The target is a type 11 methyltransferase from Alphaproteobacteria, possibly a single domain of the full protein. Its binding site spans a helix, neighbouring strands and nearby loops.

Target sequence: MGDYLTLEPSAGTGQLARALIAAGHSPQELTMIERHHALAAALRKIGPTIHRCFLDYAEDVKGRAVFPRIVMNPPFRDVRKHIEAAHSLLDRGGHMEPATLVALVPVTFEHPEAEHLETLPPDTFSTARVHTKIIRIRR

Starting sequence of the 65-residue, three-helix minibinder: MSRFRREFSDDDWYVLALLAFAAGQLLAAGGDEDEAADRVEELAREAFSKPTYEERREFVRRRLR

The predicted pose of the binder on its target:
């Protein structure tokens, strides 16, 4: 199987992108979306970056752009909107293996196609007692 | 050629997601952004030096507690 295009819808300061690259992912096959211009400028030093609101980007490219791999840590205030937008772009794009979306979401988040992968400890890295889980959506 | 080939399985994407989300948790706990990013990069390199998915997963899970 060949290389995969990977979307990171809300890349922030690039911690996920840098982890992907350190693990062996090609920087050129990573597409990052970031709405804040200073953050987007810094992300361009790491890999391809689109300076846009992800929800607007997804609506504009719906039906035209597809991503076989999506990894996201969405804003929890709008988690459902972000997951649905990313899901609309999820497609194998000619690859034989299923397209895969992996996301960090609140434990209360439900989606009919989401597979629960892992519930994270609430006090591992936060004093706010945020209860989160990792889900996977395949297509 | 082979050095640019990436063979991430669905299970390896889970390990990558764990690493990325660990970085987010470190920042939420008030950590320095550059230090958190450096730590996650180091953990990613170490995790993917392991030969099997189970070893990669266990290494990362231990760091999440």
């Amino acid at each position: 199987m060949g290389d995969y295009l990977t979307l990171e819808p809300s890349a922030g300061t690039g911690q996920l992108a840098r982890a992907l690259i350190a693990a062996g992912h090609s920087p050129q096959e990573l597409t990052m979306i970031e709405r804040h211009h200073a953050l987007a400028a810094a992300l361009r030093k790491i890999g391809p970056t689109i300076h846009r609101c992800f929800l607007d980007y997804a609506e504009d490219v719906k039906g035209r752009a597809v991503f076989p791999r999506i990894v996201m840590n969405p804003p929890f205030r709008d988690v459902r909107k972000h997951i649905e937008a990313a899901h609309s772009l999820l497609d194998r794009g000619g690859h034989m293996e299923p397209a895969t979306l992996v996301a960090l979401v609140p434990v209360t988040f439900e989606h009919p196609e989401a597979e629960h992968l892992e519930t994270l400890p609430p006090d591992t890295f936060s004093t706010a007692r945020v209860h989160t889980k990792i889900i996977r959506i395949r297509r | 050629m082979s050095r640019f080939r990436r063979e991430f399985s669905d299970d390896d994407w889970y390990v990558l997601a764990l690493l990325a989300f660990a970085a987010g948790q470190l920042l939420a706990a008030g950590g320095d952004e550059d230090e958190a990013a450096d730590r996650v990069e180091e953990l990613a390199r170490e995790a993917f030096s392991k030969p099997t998915y189970e070893e990669r997963r266990e290494f990362v899970r231990r760091r999440l507690r």

All structures and binding effects described here are computed; none are measured. Each candidate carries mutations in the binder and is compared with the parent sequence, the best design up to that point.

What happens with D38→W and A44→L in helix 2, where D38 grazes target R18 and A44 rests on target A19? The candidate ranks worse, and no reliable pose emerges. Either larger side chain may crowd the target helix.

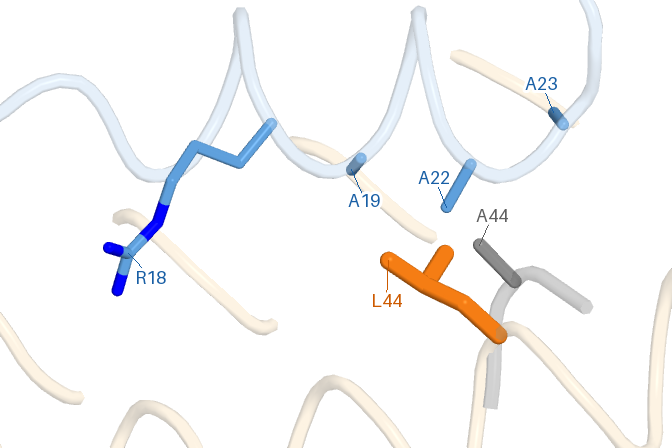
A44→L overlaid on the parent pose, with the old side chain gray, the new one orange and target R18, A19, A22 and A23 blue. Throughout, dashed lines are the polar contacts of just the one model drawn; only those that persist from model to model count as bonds in the text.

How do L16→F in helix 1 and A37→G in helix 2 fare, given that L16 contacts target L20 and A37 contacts target R18? Predicted binding is much stronger, and this becomes the parent sequence. F16 reaches both L20 and A23 of the target, while G37 only brushes target Q15 and R18. The ring may cover the hydrophobic patch better, and glycine may ease the fit, but their contributions are not separated.

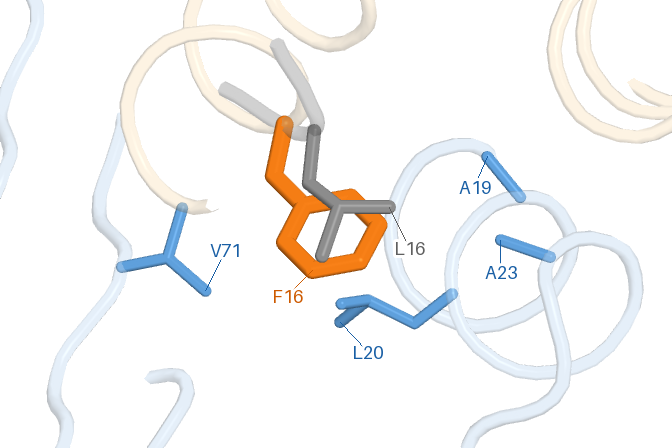
L16→F beside target A19, L20, A23 and V71.

What does E33→D do in helix 2, where E33 lies against target T13 and makes a backbone hydrogen bond with target Q15? It is expected to reduce affinity. The shorter aspartate keeps both interactions, so the contacts do not explain the difference.

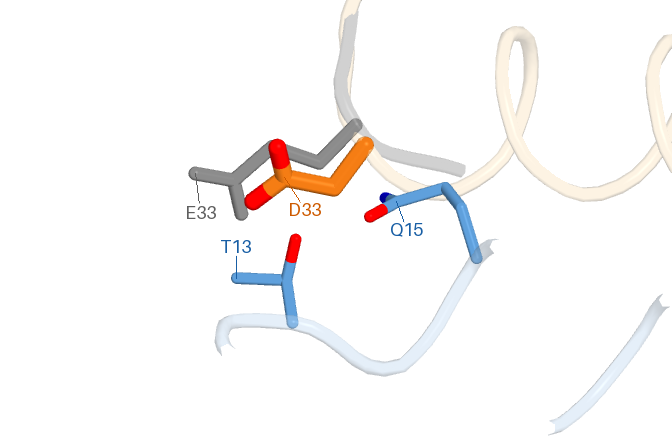
E33→D beside target T13 and Q15.

What about F16→L and Q25→R in helix 1, with F16 on target L20 and A23, and Q25 skimming target P121 to D123? This candidate ranks far worse. R25 meets target F125, but L16 no longer reaches target A23. Reduced hydrophobic coverage is a plausible cause, although the arginine could also contribute.

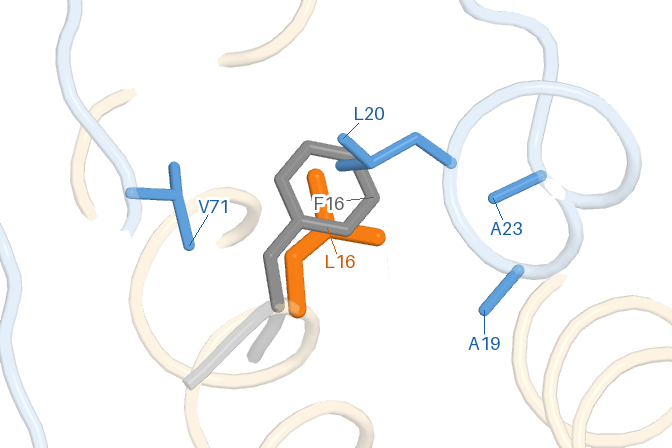
F16→L beside target A19, L20, A23 and V71.

In helix 1, D10 hydrogen-bonds to target T100 and forms a salt bridge with target R138, so what follows from D10→E? The mutation is expected to enhance affinity and joins the parent sequence. E10 keeps both bonds and also packs against target R69, T100 and R138. Its extra methylene probably lets the same charge sit more snugly.

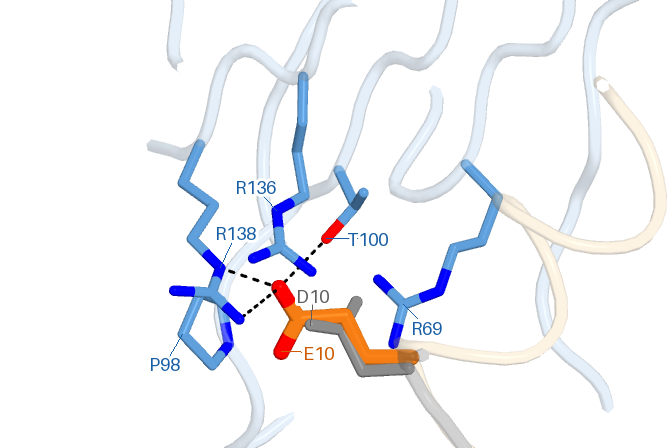
D10→E among target R69, T100, R136 and R138.

How does helix 2 respond to A36→D and G37→A, where both old residues skim target Q15 and G37 also grazes target R18? Predicted binding is much weaker. D36 finds no lasting partner, A37 presses on target R18, and binder E33 loses target T13. This close approach may leave little room for added atoms at either position.

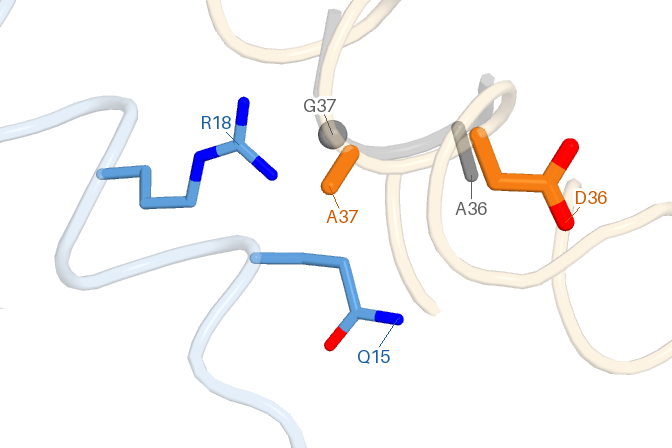
G37→A and A36→D near target Q15 and R18.

What comes of D34→E and A36→G in helix 2, replacing light touches on target R18 and Q15, respectively? The pair is expected to hurt greatly. E34 has no steady contact, G36 still grazes target Q15, and the pose shifts. Glycine may loosen the helix, but the longer acid could share the blame.

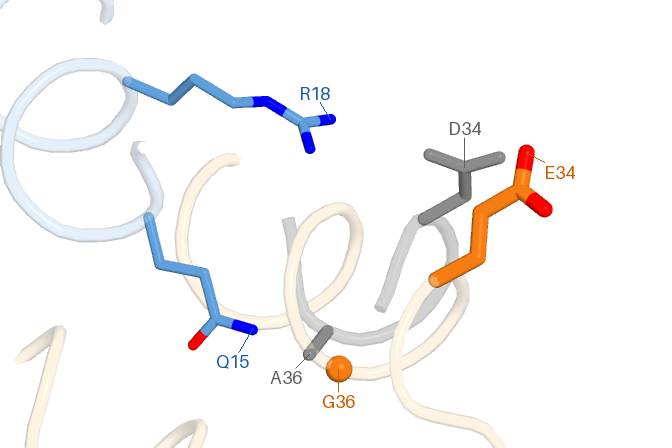
A36→G and D34→E near target Q15 and R18.

Where does a candidate with E33→F and R45→P rank, when in helix 2 E33 engages target T13 and Q15 and R45 brushes target A22? It ranks far worse, with no dependable pose. Proline lacks the backbone NH needed for helical hydrogen bonding and may disrupt the helix, while phenylalanine may suit this polar spot poorly.

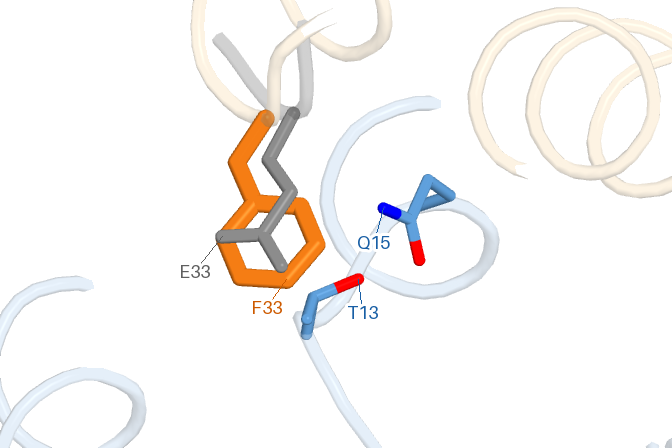
E33→F beside target T13 and Q15.

What is the effect of Y14→M and A29→V in helix 1? Y14 lies on target L117, E118 and I134, hydrogen-bonding to E118 and the L117 backbone, and A29 touches target F125. Predicted binding is far weaker. V29 still meets target F125, but M14 loses the hydrogen bonds and target I134. The missing polar ring is a likely cause, though valine's part is unknown.

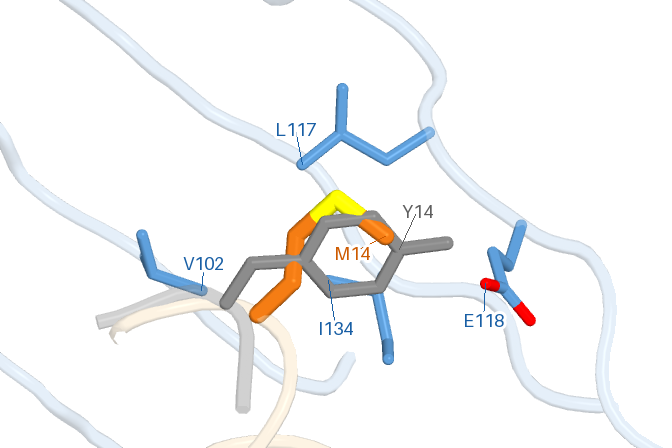
Y14→M beside target V102, L117, E118 and I134.

How do A29→W and E41→W compare, given that A29 in helix 1 touches target F125, and E41 in helix 2 lies across target R18 and A22, forming a salt bridge with the arginine? They are expected to reduce affinity sharply, and the pose becomes uncertain. Bulk at either position, or the loss of the negative charge, could be responsible.

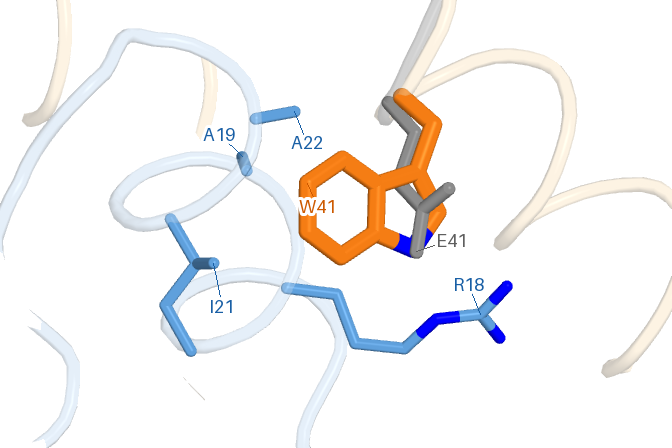
E41→W overlaid on the parent pose, near target R18, A19, I21 and A22.

What results from F16→T and A28→D in helix 1, where F16 covers target L20 and A23 and A28 grazes target F125? The candidate ranks much worse. Neither new residue holds a contact, the pose moves, and binder F8 leaves target A23, G24 and H25. Small polar side chains probably match these greasy surfaces poorly.

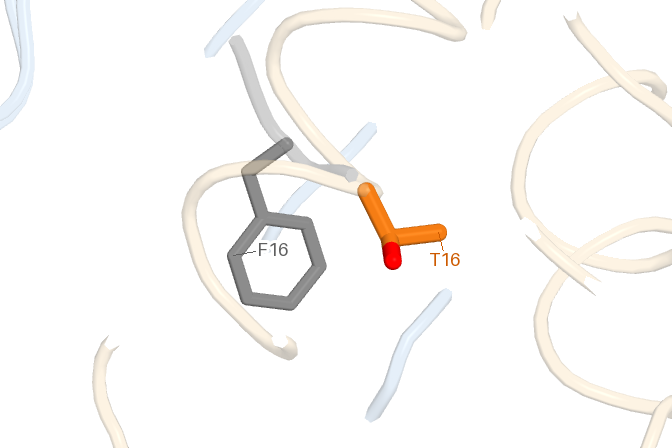
F16→T, with the parent binder overlaid on the new pose and no target residue near enough to draw.

What does E33→D do now that the parent sequence carries E10, with E33 still engaging target T13 and Q15? Once again it is expected to hurt. D33 preserves both interactions, leaving the reason unclear.

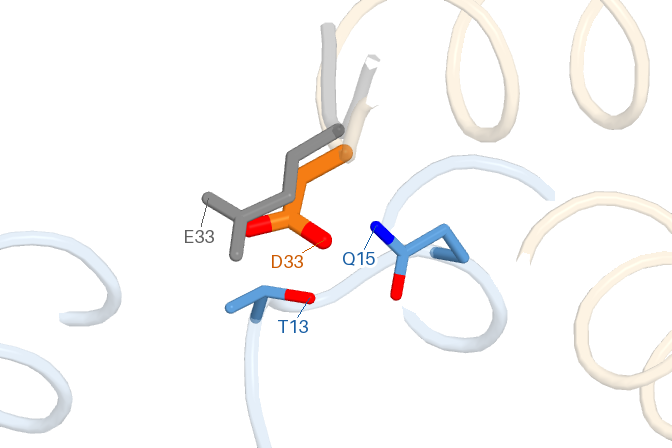
E33→D next to target T13 and Q15.

What happens with Y14→H in helix 1 and R56→K in helix 3? Y14 packs against target L117, E118 and I134 and hydrogen-bonds to the first two, whereas R56 has no lasting contact. Predicted binding is stronger, and both mutations enter the parent sequence. H14 retains the packing and the bond to target E118, though not the backbone bond to target L117. Binder R57 also gains a salt bridge with target E118. A compact polar ring may fit this strand well, but K56, despite making no steady contact, could act indirectly.

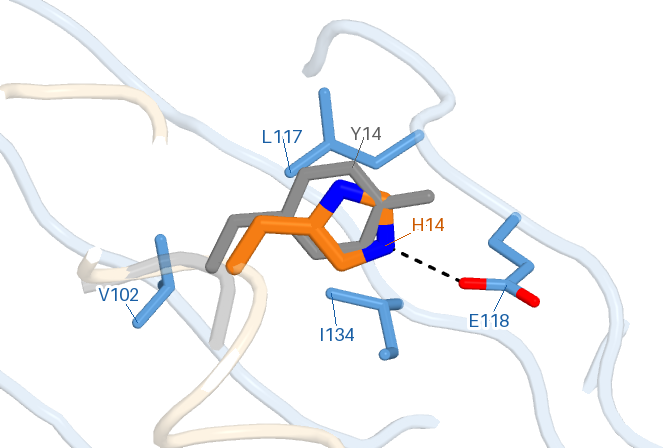
Y14→H beside target V102, L117, E118 and I134.

In the binder's opening loop, M1 has no stable partner and F8 lies on target A23, G24 and H25, so how do M1→V and F8→I fare? They are expected to hurt considerably. V1 remains unengaged, and I8 merely grazes target A23. A branched side chain probably cannot cover the target loop as the flat ring does.

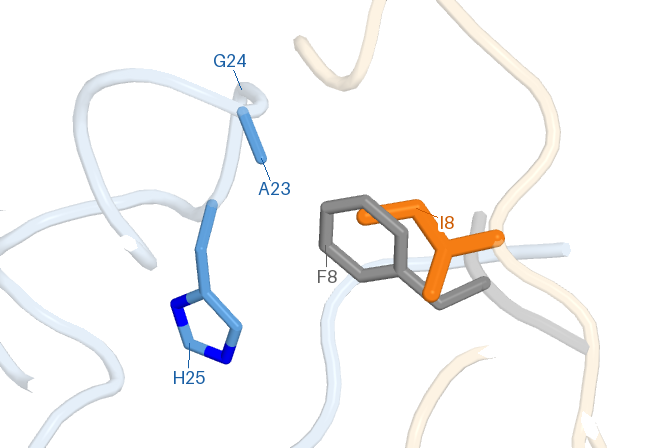
F8→I beside target A23, G24 and H25.

What about F4→K in that binder loop, where F4 skims target G2, together with E33→D at target T13 and Q15? The ranking is about the same, so the parent sequence stays. K4 brushes target G24, D33 keeps the glutamate's contacts, and binder R5 pairs with target E29. That salt bridge might offset the cost seen with D33 alone.

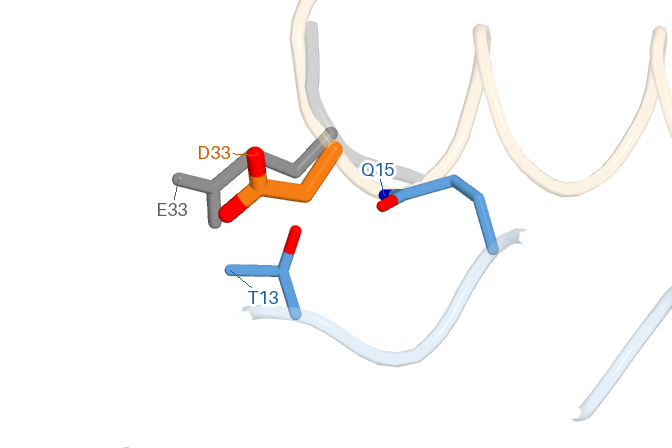
E33→D alongside target T13 and Q15.

What follows from R5→H in the loop and W13→F in helix 1, when R5 has no regular contact and W13 nestles among target T6, L20, H25, R69, V71 and V102? Predicted binding is essentially unchanged, and neither mutation is kept. H5 grazes target E29, while F13 loses target L20 and H25 but holds the rest. A smaller aromatic ring seems adequate here, at least alongside H5.

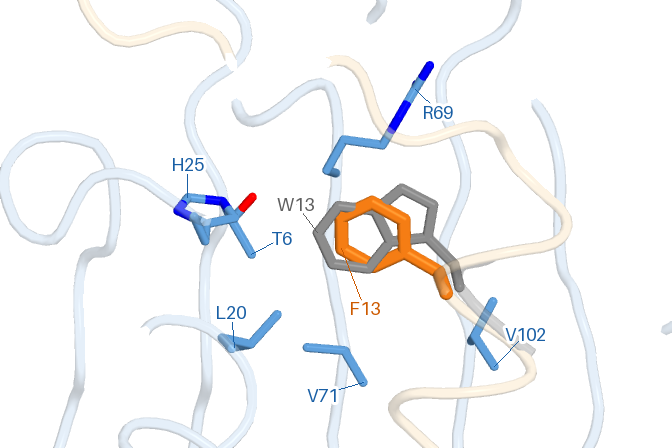
W13→F among target T6, L20, H25, R69, V71 and V102.

How do A28→L in helix 1 and V40→S in helix 2 rank, with A28 skimming target D123 and F125, and V40 skimming target Q15 and A19? The candidate ranks far worse. L28 packs against target F125 and S40 keeps the light contacts, but binder L19 loses target A19 and binder F21 loses target P121. Leucine may nudge the binder aside, or serine may weaken its helical packing.

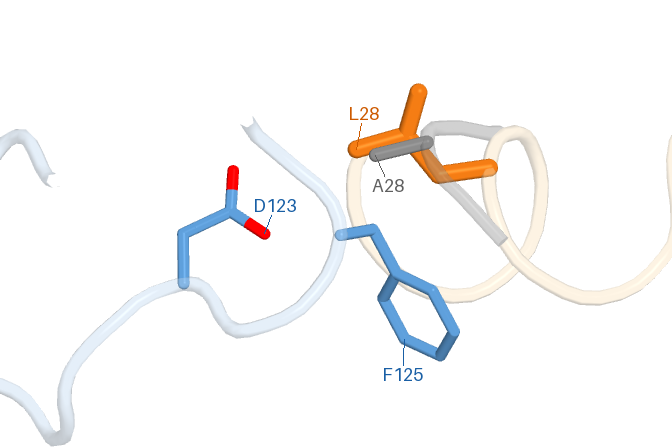
A28→L beside target D123 and F125.

What is the effect of pairing R5→H, at the unengaged loop position, with A23→G in helix 1, where A23 rests on target Q15? The pair is expected to reduce affinity. H5 hydrogen-bonds to target E29, but G23 only grazes target Q15, and binder E33 loses its backbone bond there. Since H5 also appears in a neutral candidate, the lost methyl group and added flexibility at position 23 are the likelier cause.

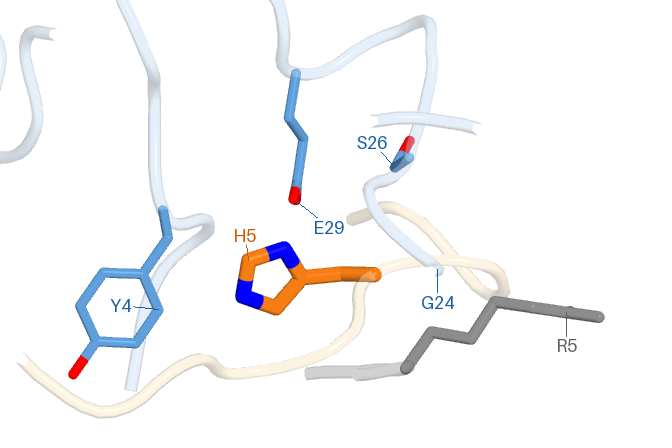
R5→H near target Y4, G24, S26 and E29.

The best design carries D10→E, Y14→H, L16→F, A37→G and R56→K. It ranks far better than the start, and its interface is predicted with confidence.

Final sequence: MSRFRREFSEDDWHVFALLAFAAGQLLAAGGDEDEAGDRVEELAREAFSKPTYEEKREFVRRRLR

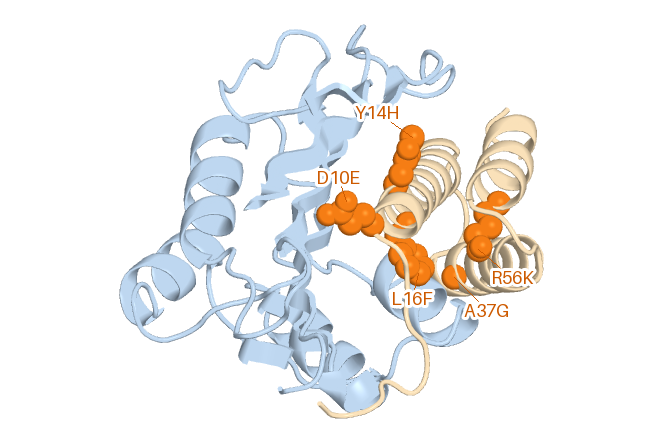
The final complex, with the target pale blue, the binder pale orange and side chains that differ from the start shown as orange spheres.

The predictions favor a binder that presents aromatic rings to this target's hydrophobic patches: F8 on the target A23 to H25 loop, W or possibly F at position 13 near target V71 and V102, and F16 on target L20 and A23. Binder F21, never varied, covers target L104 and L120.

Around these, the favored polar residues are E10 for target T100 and R138, a hydrogen-bonding ring such as H14 for target E118, and E33 rather than aspartate at target T13 and Q15. In the model, binder D38 and E41 also pair with target R18, and binder R57 and R61 with target E118.

Small residues appear to suit the close approaches, with alanine at binder positions 23, 28, 29, 36 and 44 and glycine at 37, although this evidence comes from paired mutations. The predictions argue against adding bulk there, giving up the rings at 8, 14 or 16, or introducing proline or further glycines into the contacting helices.